# Side chains at the interface of a minibinder and a viral histone-like protein

The target was a viral histone-like protein: MNRDEILEGIMRAAGISKANINRFYEGLVELAKKKLASDGEFVFPGLGVLRVRVRKARSGRNPKTGESIQIPRRRVVRFGAYKELKDILNQEGAPASAAESDSDEEAKKA

The starting minibinder was: SEEDAFSELFENQLRMFIGEVLYFLLVLAYIIKNFGDSPEARAMLRQLAEEFLEQVEAIEEAAEAAAEAEEEEEEEQ

Predicted complex (target, then binder):
């Protein structure tokens, strides 16, 4: 089954209309845009974090005229997966809730 | 030179990424609700996580390449 068939089947089983899922999608995009603009990051708990990465502005040169030009900075998005997500890939059939999870990290509070 | 809004490149990348996250969350929720903590559920979750991370990496690589191409295009203008 391809992804569209899987998604369509889930939505049918859950009684979720295509219009409603599109509203969720657009709302999530808008929320992420706001958070990335204000905080530079948007957290998905248990999954990871979106962060803005800035590609530096630089000087370039038009090869036809030899003129110096300014190439403006650009922003892209980076995703940082939390360890919990990456650990799912390395488990041999054990639940993610097993003892391999460490206690929470307190770096954000300090 | 305005920084009031995100570029079309940034927004397109974000939209692709949010699409992947939404798909991941919907399938995750479905697996948990319908298969619980079973060997089938764990295998499905592993495959889901693997596909998600592969797609995210591909989106990041495509966005960096597109940004670089736009910068080179402006330099050649």
């Amino acid at each position: 089954m391809n992804r569209d068939e899987i998604l369509e089947g889930i939505m049918r089983a859950a009684g979720i209309s295509k219009a409603n899922i599109n509203r969720f999608y657009e709302g999530l995009v808008e929320l992420a845009k706001k958070k990335l603009a204000s905080d530079g990051e948007f957290v998905f708990p248990g999954l990871g974090v979106l962060r803005v990465r800035v590609r530096k502005a630089r000087s370039g040169r038009n090869p036809k005229t030899g003129e110096s030009i300014q190439i403006p900075r650009r922003r892209v998005v980076r995703f940082g997966a939390y360890k919990e997500l990456k650990d799912i890939l390395n488990q041999e059939g054990a639940p993610a809730s097993a003892a391999e999870s460490d206690s929470d990290e307190e770096a954000k509070k300090a | 030179s305005e920084e009031d809004a995100f570029s079309e490149l940034f927004e397109n990348q974000l939209r692709m990424f949010i699409g992947e996250v939404l798909y991941f969350l919907l399938v995750l929720a479905y697996i948990i609700k319908n298969f619980g903590d079973s060997p089938e559920a764990r295998a499905m979750l592993r495959q889901l996580a693997e596909e998600f991370l592969e797609q995210v990496e591909a989106i990041e690589e495509a966005a960096e390449a597109a940004a670089e191409a736009e910068e080179e295009e402006e330099e050649e203008q």

Nothing was measured at the bench; all structures and effects on binding were computed predictions.

## The N-terminal loop and the second helix

The first mutant, S7E/E70A, was predicted to leave binding about where it was in its parent, the starting design. Position 7, in the binder's N-terminal loop, made no stable contact as either serine or glutamate. In the second helix, Glu70 had formed a salt bridge with target Arg74, which alanine could not replace. That bridge seemed dispensable, although the two mutations might have offset each other. Neither was kept.

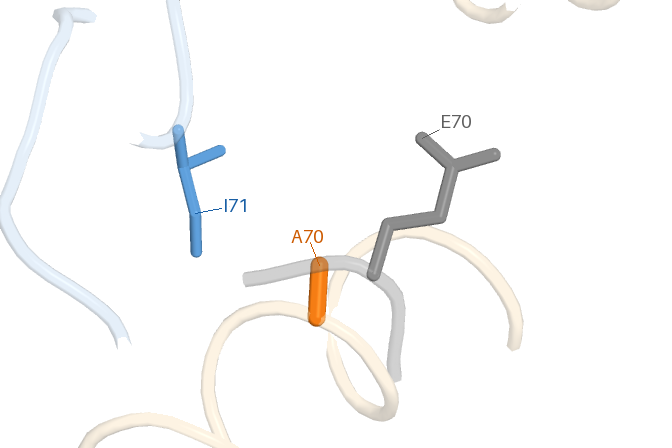
E70A near target Ile71, with the old binder laid onto the new pose, the old side chain gray, the new one orange and the target blue. Throughout, dashed lines are the polar contacts of just the one model drawn; some don't hold up in repeat predictions, and the text doesn't count them.

According to the prediction, E75L made the binder no better or worse at holding the target. Binder Glu75 had paired with target Arg58 and hydrogen-bonded to the backbone of target Arg61. Leucine gave up both interactions but still lay against the target's Gly60, Ile69 and Ile71. Nonpolar contact with the two isoleucines may have made up for the polar losses. The parent stayed unchanged.

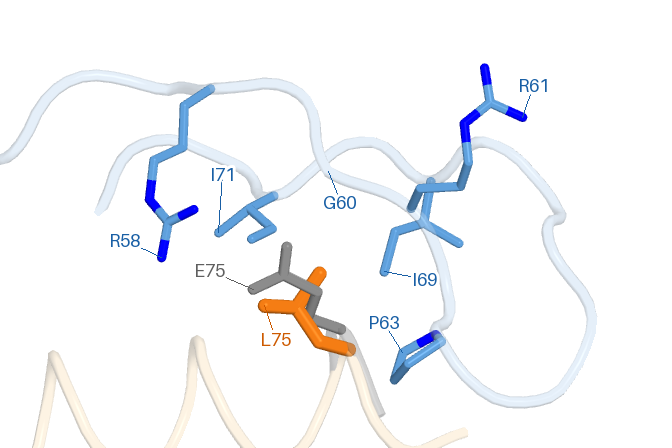
E75L among target Arg58, Gly60, Arg61, Ile69 and Ile71.

F6I came out equivalent to the parent in modelled binding. The ring of binder Phe6 had rested on the target's Lys33, Leu36, Ala37 and Arg75, whereas the smaller isoleucine only grazed Arg75. Shedding so much contact without a clear penalty suggested that this loop position contributed less than its packing implied. The mutation was not carried forward.

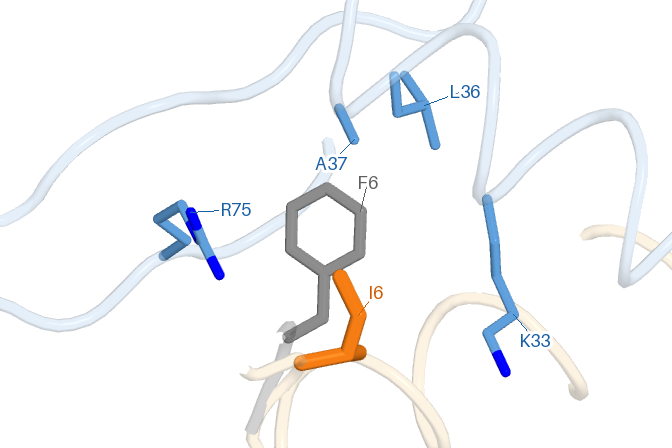
F6I beside target Lys33, Leu36, Ala37 and Arg75.

Q55W appeared to hurt predicted binding severely. Neither glutamine nor tryptophan at binder position 55 touched the target consistently, so direct contacts did not explain the drop. Farther along the second helix, Glu64 and Glu75 lost their salt bridges to target Arg53 and Arg58, respectively. The bulky indole may have disturbed how the helix sat, and the parent kept its glutamine.

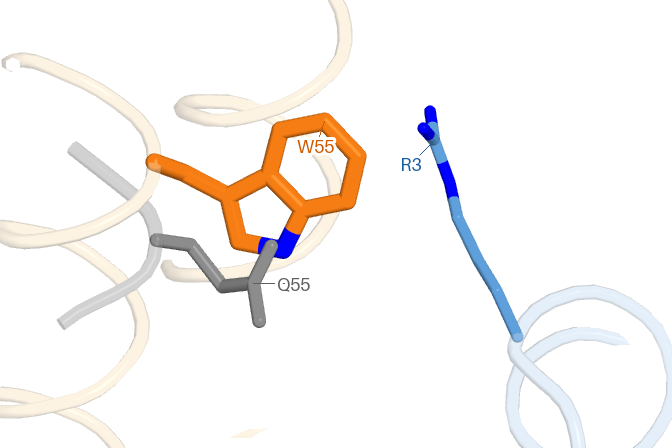
Q55W shown with target Arg3.

Judged against the parent, E71A conferred no appreciable change in computed binding. Binder Glu71 had formed a salt bridge with target Arg55 and leaned on target Ile71 and Arg74; alanine retained only the isoleucine contact. Both arginines had other acidic partners on the binder, which may have cushioned the loss. The mutant was set aside.

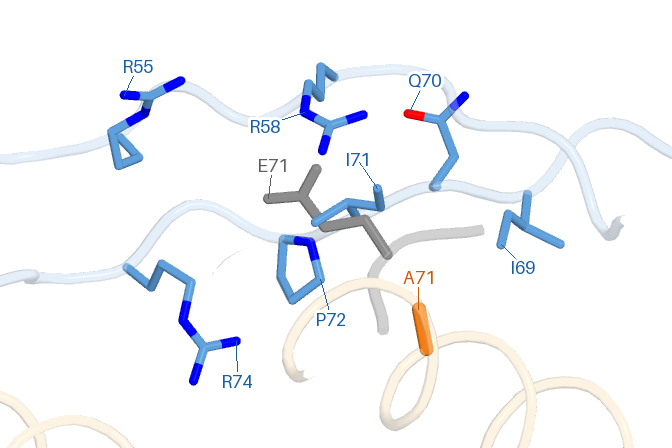
E71A with target Arg55, Ile71, Arg74 and their neighbours.

## The first helix and the acidic tail

With R15K/E74T, the binder was expected to bind less well than the parent. In the first helix, Lys15 preserved the backbone hydrogen bond to target Tyr25 and the contact with target Val29, but lost the salt bridge that arginine had made to target Glu26. At the acidic end of the second helix, replacing Glu74 removed a bridge to target Arg74, leaving a threonine that just brushed target Pro63. Either missing ion pair could have been responsible, and both mutations were dropped.

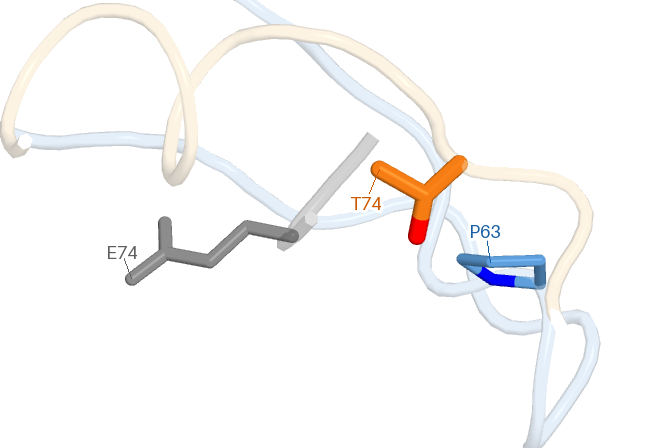
E74T near target Pro63, with the old binder superimposed on the new pose.

The prediction for F24W was a hold on the target much like the parent's. Tryptophan at binder position 24 met the same target residues as phenylalanine, Leu47 and Leu85. This hydrophobic patch apparently had room for a larger ring but offered it no new partner. Phenylalanine was retained.

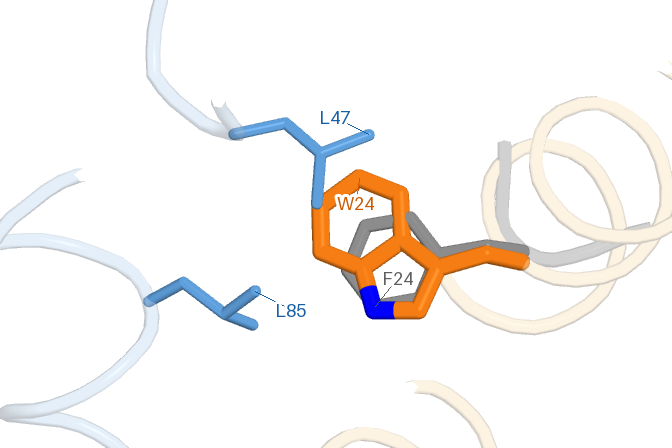
F24W against target Leu47 and Leu85.

Compared with the parent, I18L was a draw in predicted binding. Binder Ile18 had contacted the target's Tyr25, Leu28 and Val29; leucine kept the latter two and exchanged the tyrosine for target Phe44. Moving the branch point of the side chain seemed to trade one hydrophobic contact for another of similar worth, and the parent stood.

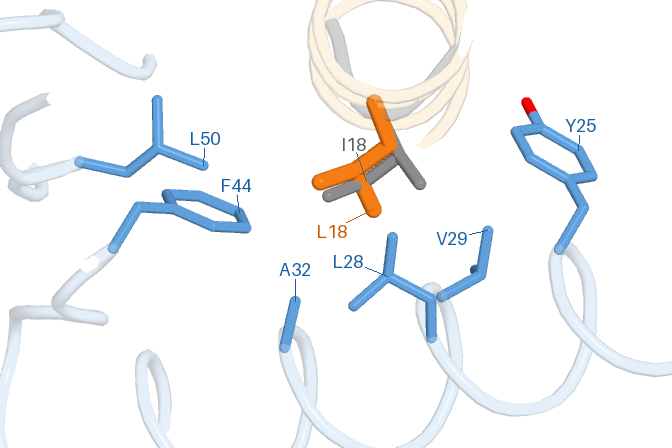
I18L among target Tyr25, Leu28, Val29 and Phe44.

L26D/E74K seemed to weaken binding in the model. Binder Leu26 had packed against target Ile21, whereas aspartate lay by target Gly9 and Ile10 in a shifted pose that also separated binder Glu20 from target Arg3. Binder Lys74 found no lasting partner in place of the bridge to target Arg74. Putting a carboxylate on a nonpolar surface and reversing a charge near an arginine were both plausible costs, but this mutant could not distinguish them. It was discarded.

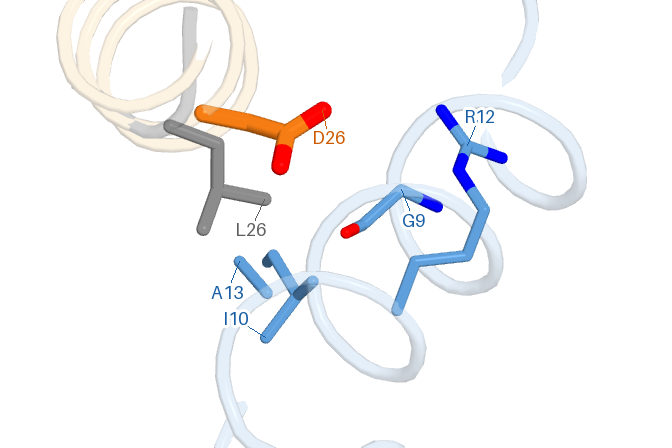
L26D with target Gly9, Ile10, Arg12 and Ala13, the old binder overlaid on the new pose.

## Along the second helix

Relative to the parent, E70D diminished predicted binding. Aspartate kept the charge but was one methylene shorter, and it did not reproduce the bridge to target Arg74. Binder Glu71 and Glu74 lost their contacts with that arginine as well. Because alanine had been tolerated here alongside S7E, the missing bridge alone was an unlikely explanation. Aspartate is a much poorer helix former than alanine and may have unsettled this stretch. It was not kept.

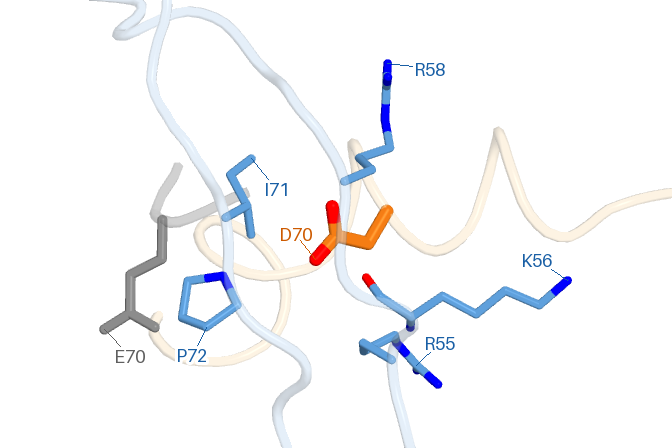
E70D near target Arg55, Arg58 and Ile71, with the old binder laid onto the new pose.

Introducing E60Y/E70L was predicted to compromise binding. Binder Glu60 had hydrogen-bonded to the backbone of target Phe79; tyrosine bonded to target Arg55 instead, while staying against target Arg78. Binder Leu70 had no stable contact to replace its salt bridge. The backbone bond may have helped fix the helix against the target's strand, but E60Y was never tested alone. Neither mutation went forward.

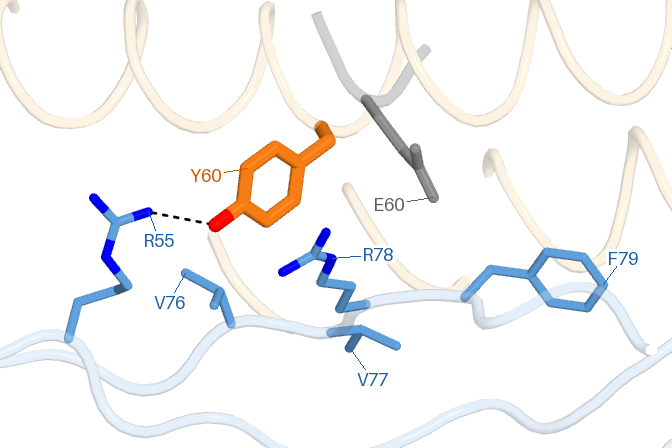
E60Y beside target Arg55, Arg78 and Phe79.

According to the model, L53G/E75K made the binder far worse at holding the target. Binder Leu53 had nestled against target Leu85 and Leu89, and glycine, which also tends to destabilize helices, left them without that partner. Binder Lys75 lost every steady contact that glutamate had made, possibly through repulsion from target Arg58. How the damage divided between the two was unknown, and the pair was rejected.

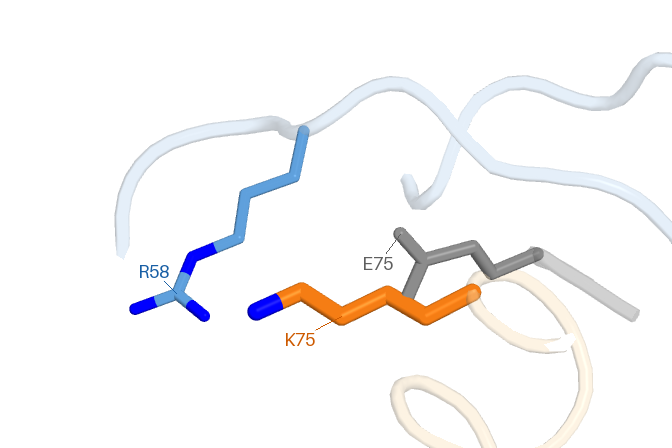
E75K and target Arg58, with the old binder superimposed on the new pose.

## The hydrophobic face and its flanks

L26F was level with the parent in computed binding. Phenylalanine kept the contact with target Ile21 and also reached target Leu7, while binder Leu22 swapped that same isoleucine for target Leu28. The larger side chain appeared to redistribute the packing without strengthening it, so leucine stayed.

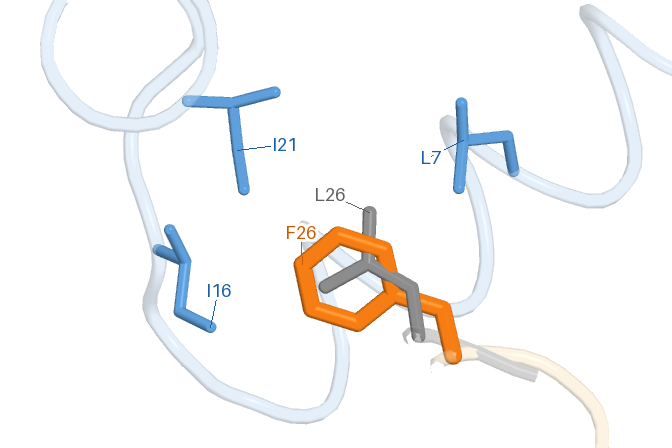
L26F among target Leu7, Ile16 and Ile21.

F6Y/Q55R appeared to help predicted binding. Binder Tyr6 touched only target Ala37, a smaller footprint than phenylalanine's. Binder Arg55, unlike the glutamine before it, reached the target and lay against its Arg3. Arginines can stack despite their like charges, but these contacts gave no clear explanation for the gain, and neither mutation could be credited alone. This mutant became the new parent.

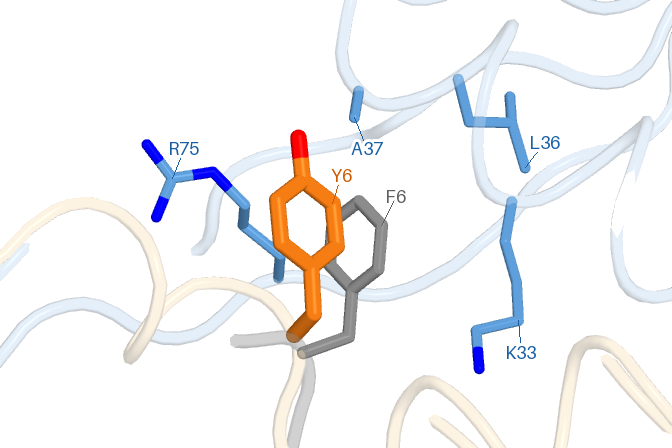
F6Y beside target Lys33, Leu36, Ala37 and Arg75.

Against the new parent, F10Y/V21I conferred weaker modelled binding. Binder Phe10 had sat among the target's Leu36, Val52, Arg75, Val76 and Val77, and tyrosine lost touch with Leu36 and Val76. At binder position 21, isoleucine kept target Phe44 but exchanged target Leu47 for Leu50. A hydroxyl may have suited the largely nonpolar pocket poorly, or the extra methyl group may have crowded its neighbours. Both mutations were left behind.

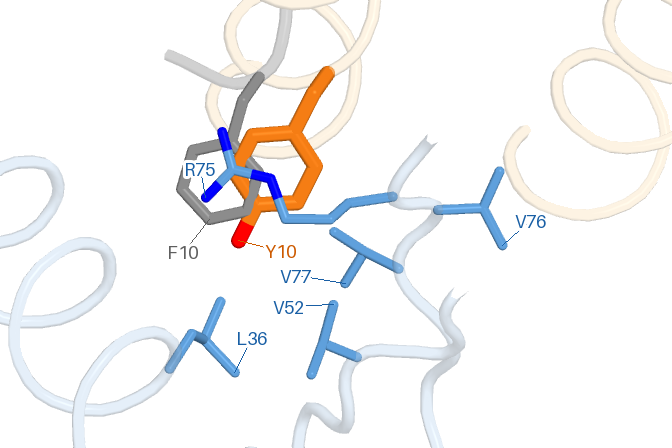
F10Y among target Leu36, Val52, Arg75, Val76 and Val77.

E75Y was expected to impair binding. Tyrosine lay against the target's Arg61, Pro63 and Ile69, giving up the glutamate's salt bridge to target Arg58 and its contact with target Ile71. Binder Glu64 also lost its bridges to target Arg53 and Arg78. Leucine had been tolerated at position 75 in the earlier parent while still touching Ile71, so fit may have mattered more than the missing charge. Glutamate was retained.

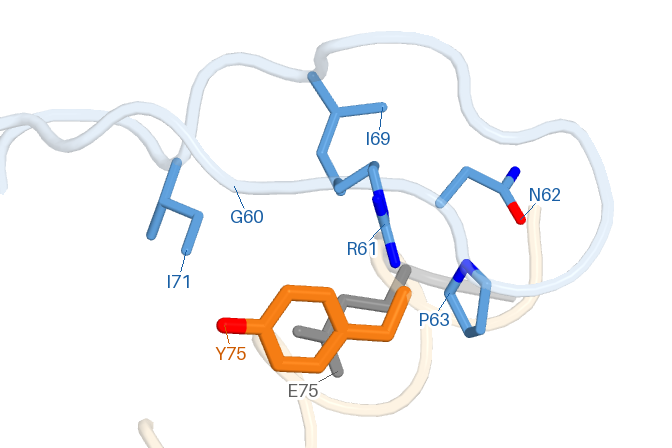
E75Y with target Arg61, Pro63, Ile69 and Ile71, the old binder overlaid on the new pose.

By the prediction, F17M made the binder better at holding the target. Binder Phe17 had contacted the target's Leu50, Val77 and Phe79, and methionine kept the last two. Binder Ile18 gained target Ala32 and binder Leu53 gained target Phe79, although binder Val21 and Phe52 both left target Leu47. A flexible, unbranched side chain may have let the surrounding residues settle more comfortably than a rigid ring had. The mutation was kept.

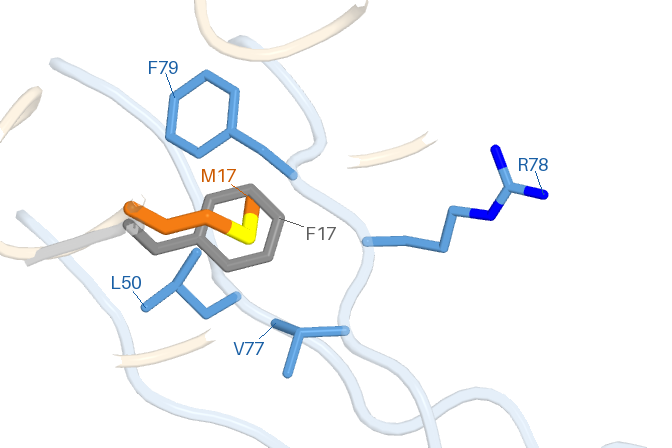
F17M beside target Leu50, Val77, Arg78 and Phe79.

## The interface as a whole

The best design carried F6Y/F17M/Q55R and was predicted to bind far better than the starting one: SEEDAYSELFENQLRMMIGEVLYFLLVLAYIIKNFGDSPEARAMLRQLAEEFLERVEAIEEAAEAAAEAEEEEEEEQ

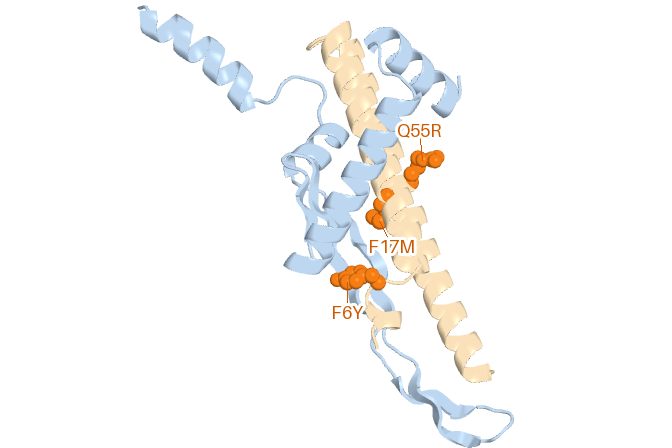
The final complex, with the target pale blue, the binder pale orange and the side chains that differ from the start as orange spheres.

The predictions favored a hydrophobic face spread over both binder helices. Phe10, Leu14, Met17, Ile18, Val21, Leu22 and Phe24 of the first helix joined Phe52 and Leu53 of the second to cover the target's nonpolar surface, including its Leu36, Phe44, Val77, Phe79 and Leu85. Methionine was preferred to phenylalanine at binder position 17, the only gain traced to a single mutation, while positions 18, 24 and 26 each accepted another hydrophobic residue. The binder's Tyr6 and Arg55 were favored as a pair.

Around that face, the predictions favored charges complementary to the target's: binder Arg15 opposite target Glu26, and glutamates at binder positions 60, 64 and 74 along the target's arginine-rich strands, though none of these was tested alone. Individual salt bridges from binder positions 70, 71 and 75 appeared expendable, yet the choice of replacement mattered. The clearest things to avoid in the binder were Trp55, Asp70 and Tyr75. The double mutants added less certain warnings against polar groups on the hydrophobic face, glycine at position 53 and lysines in the acidic tail.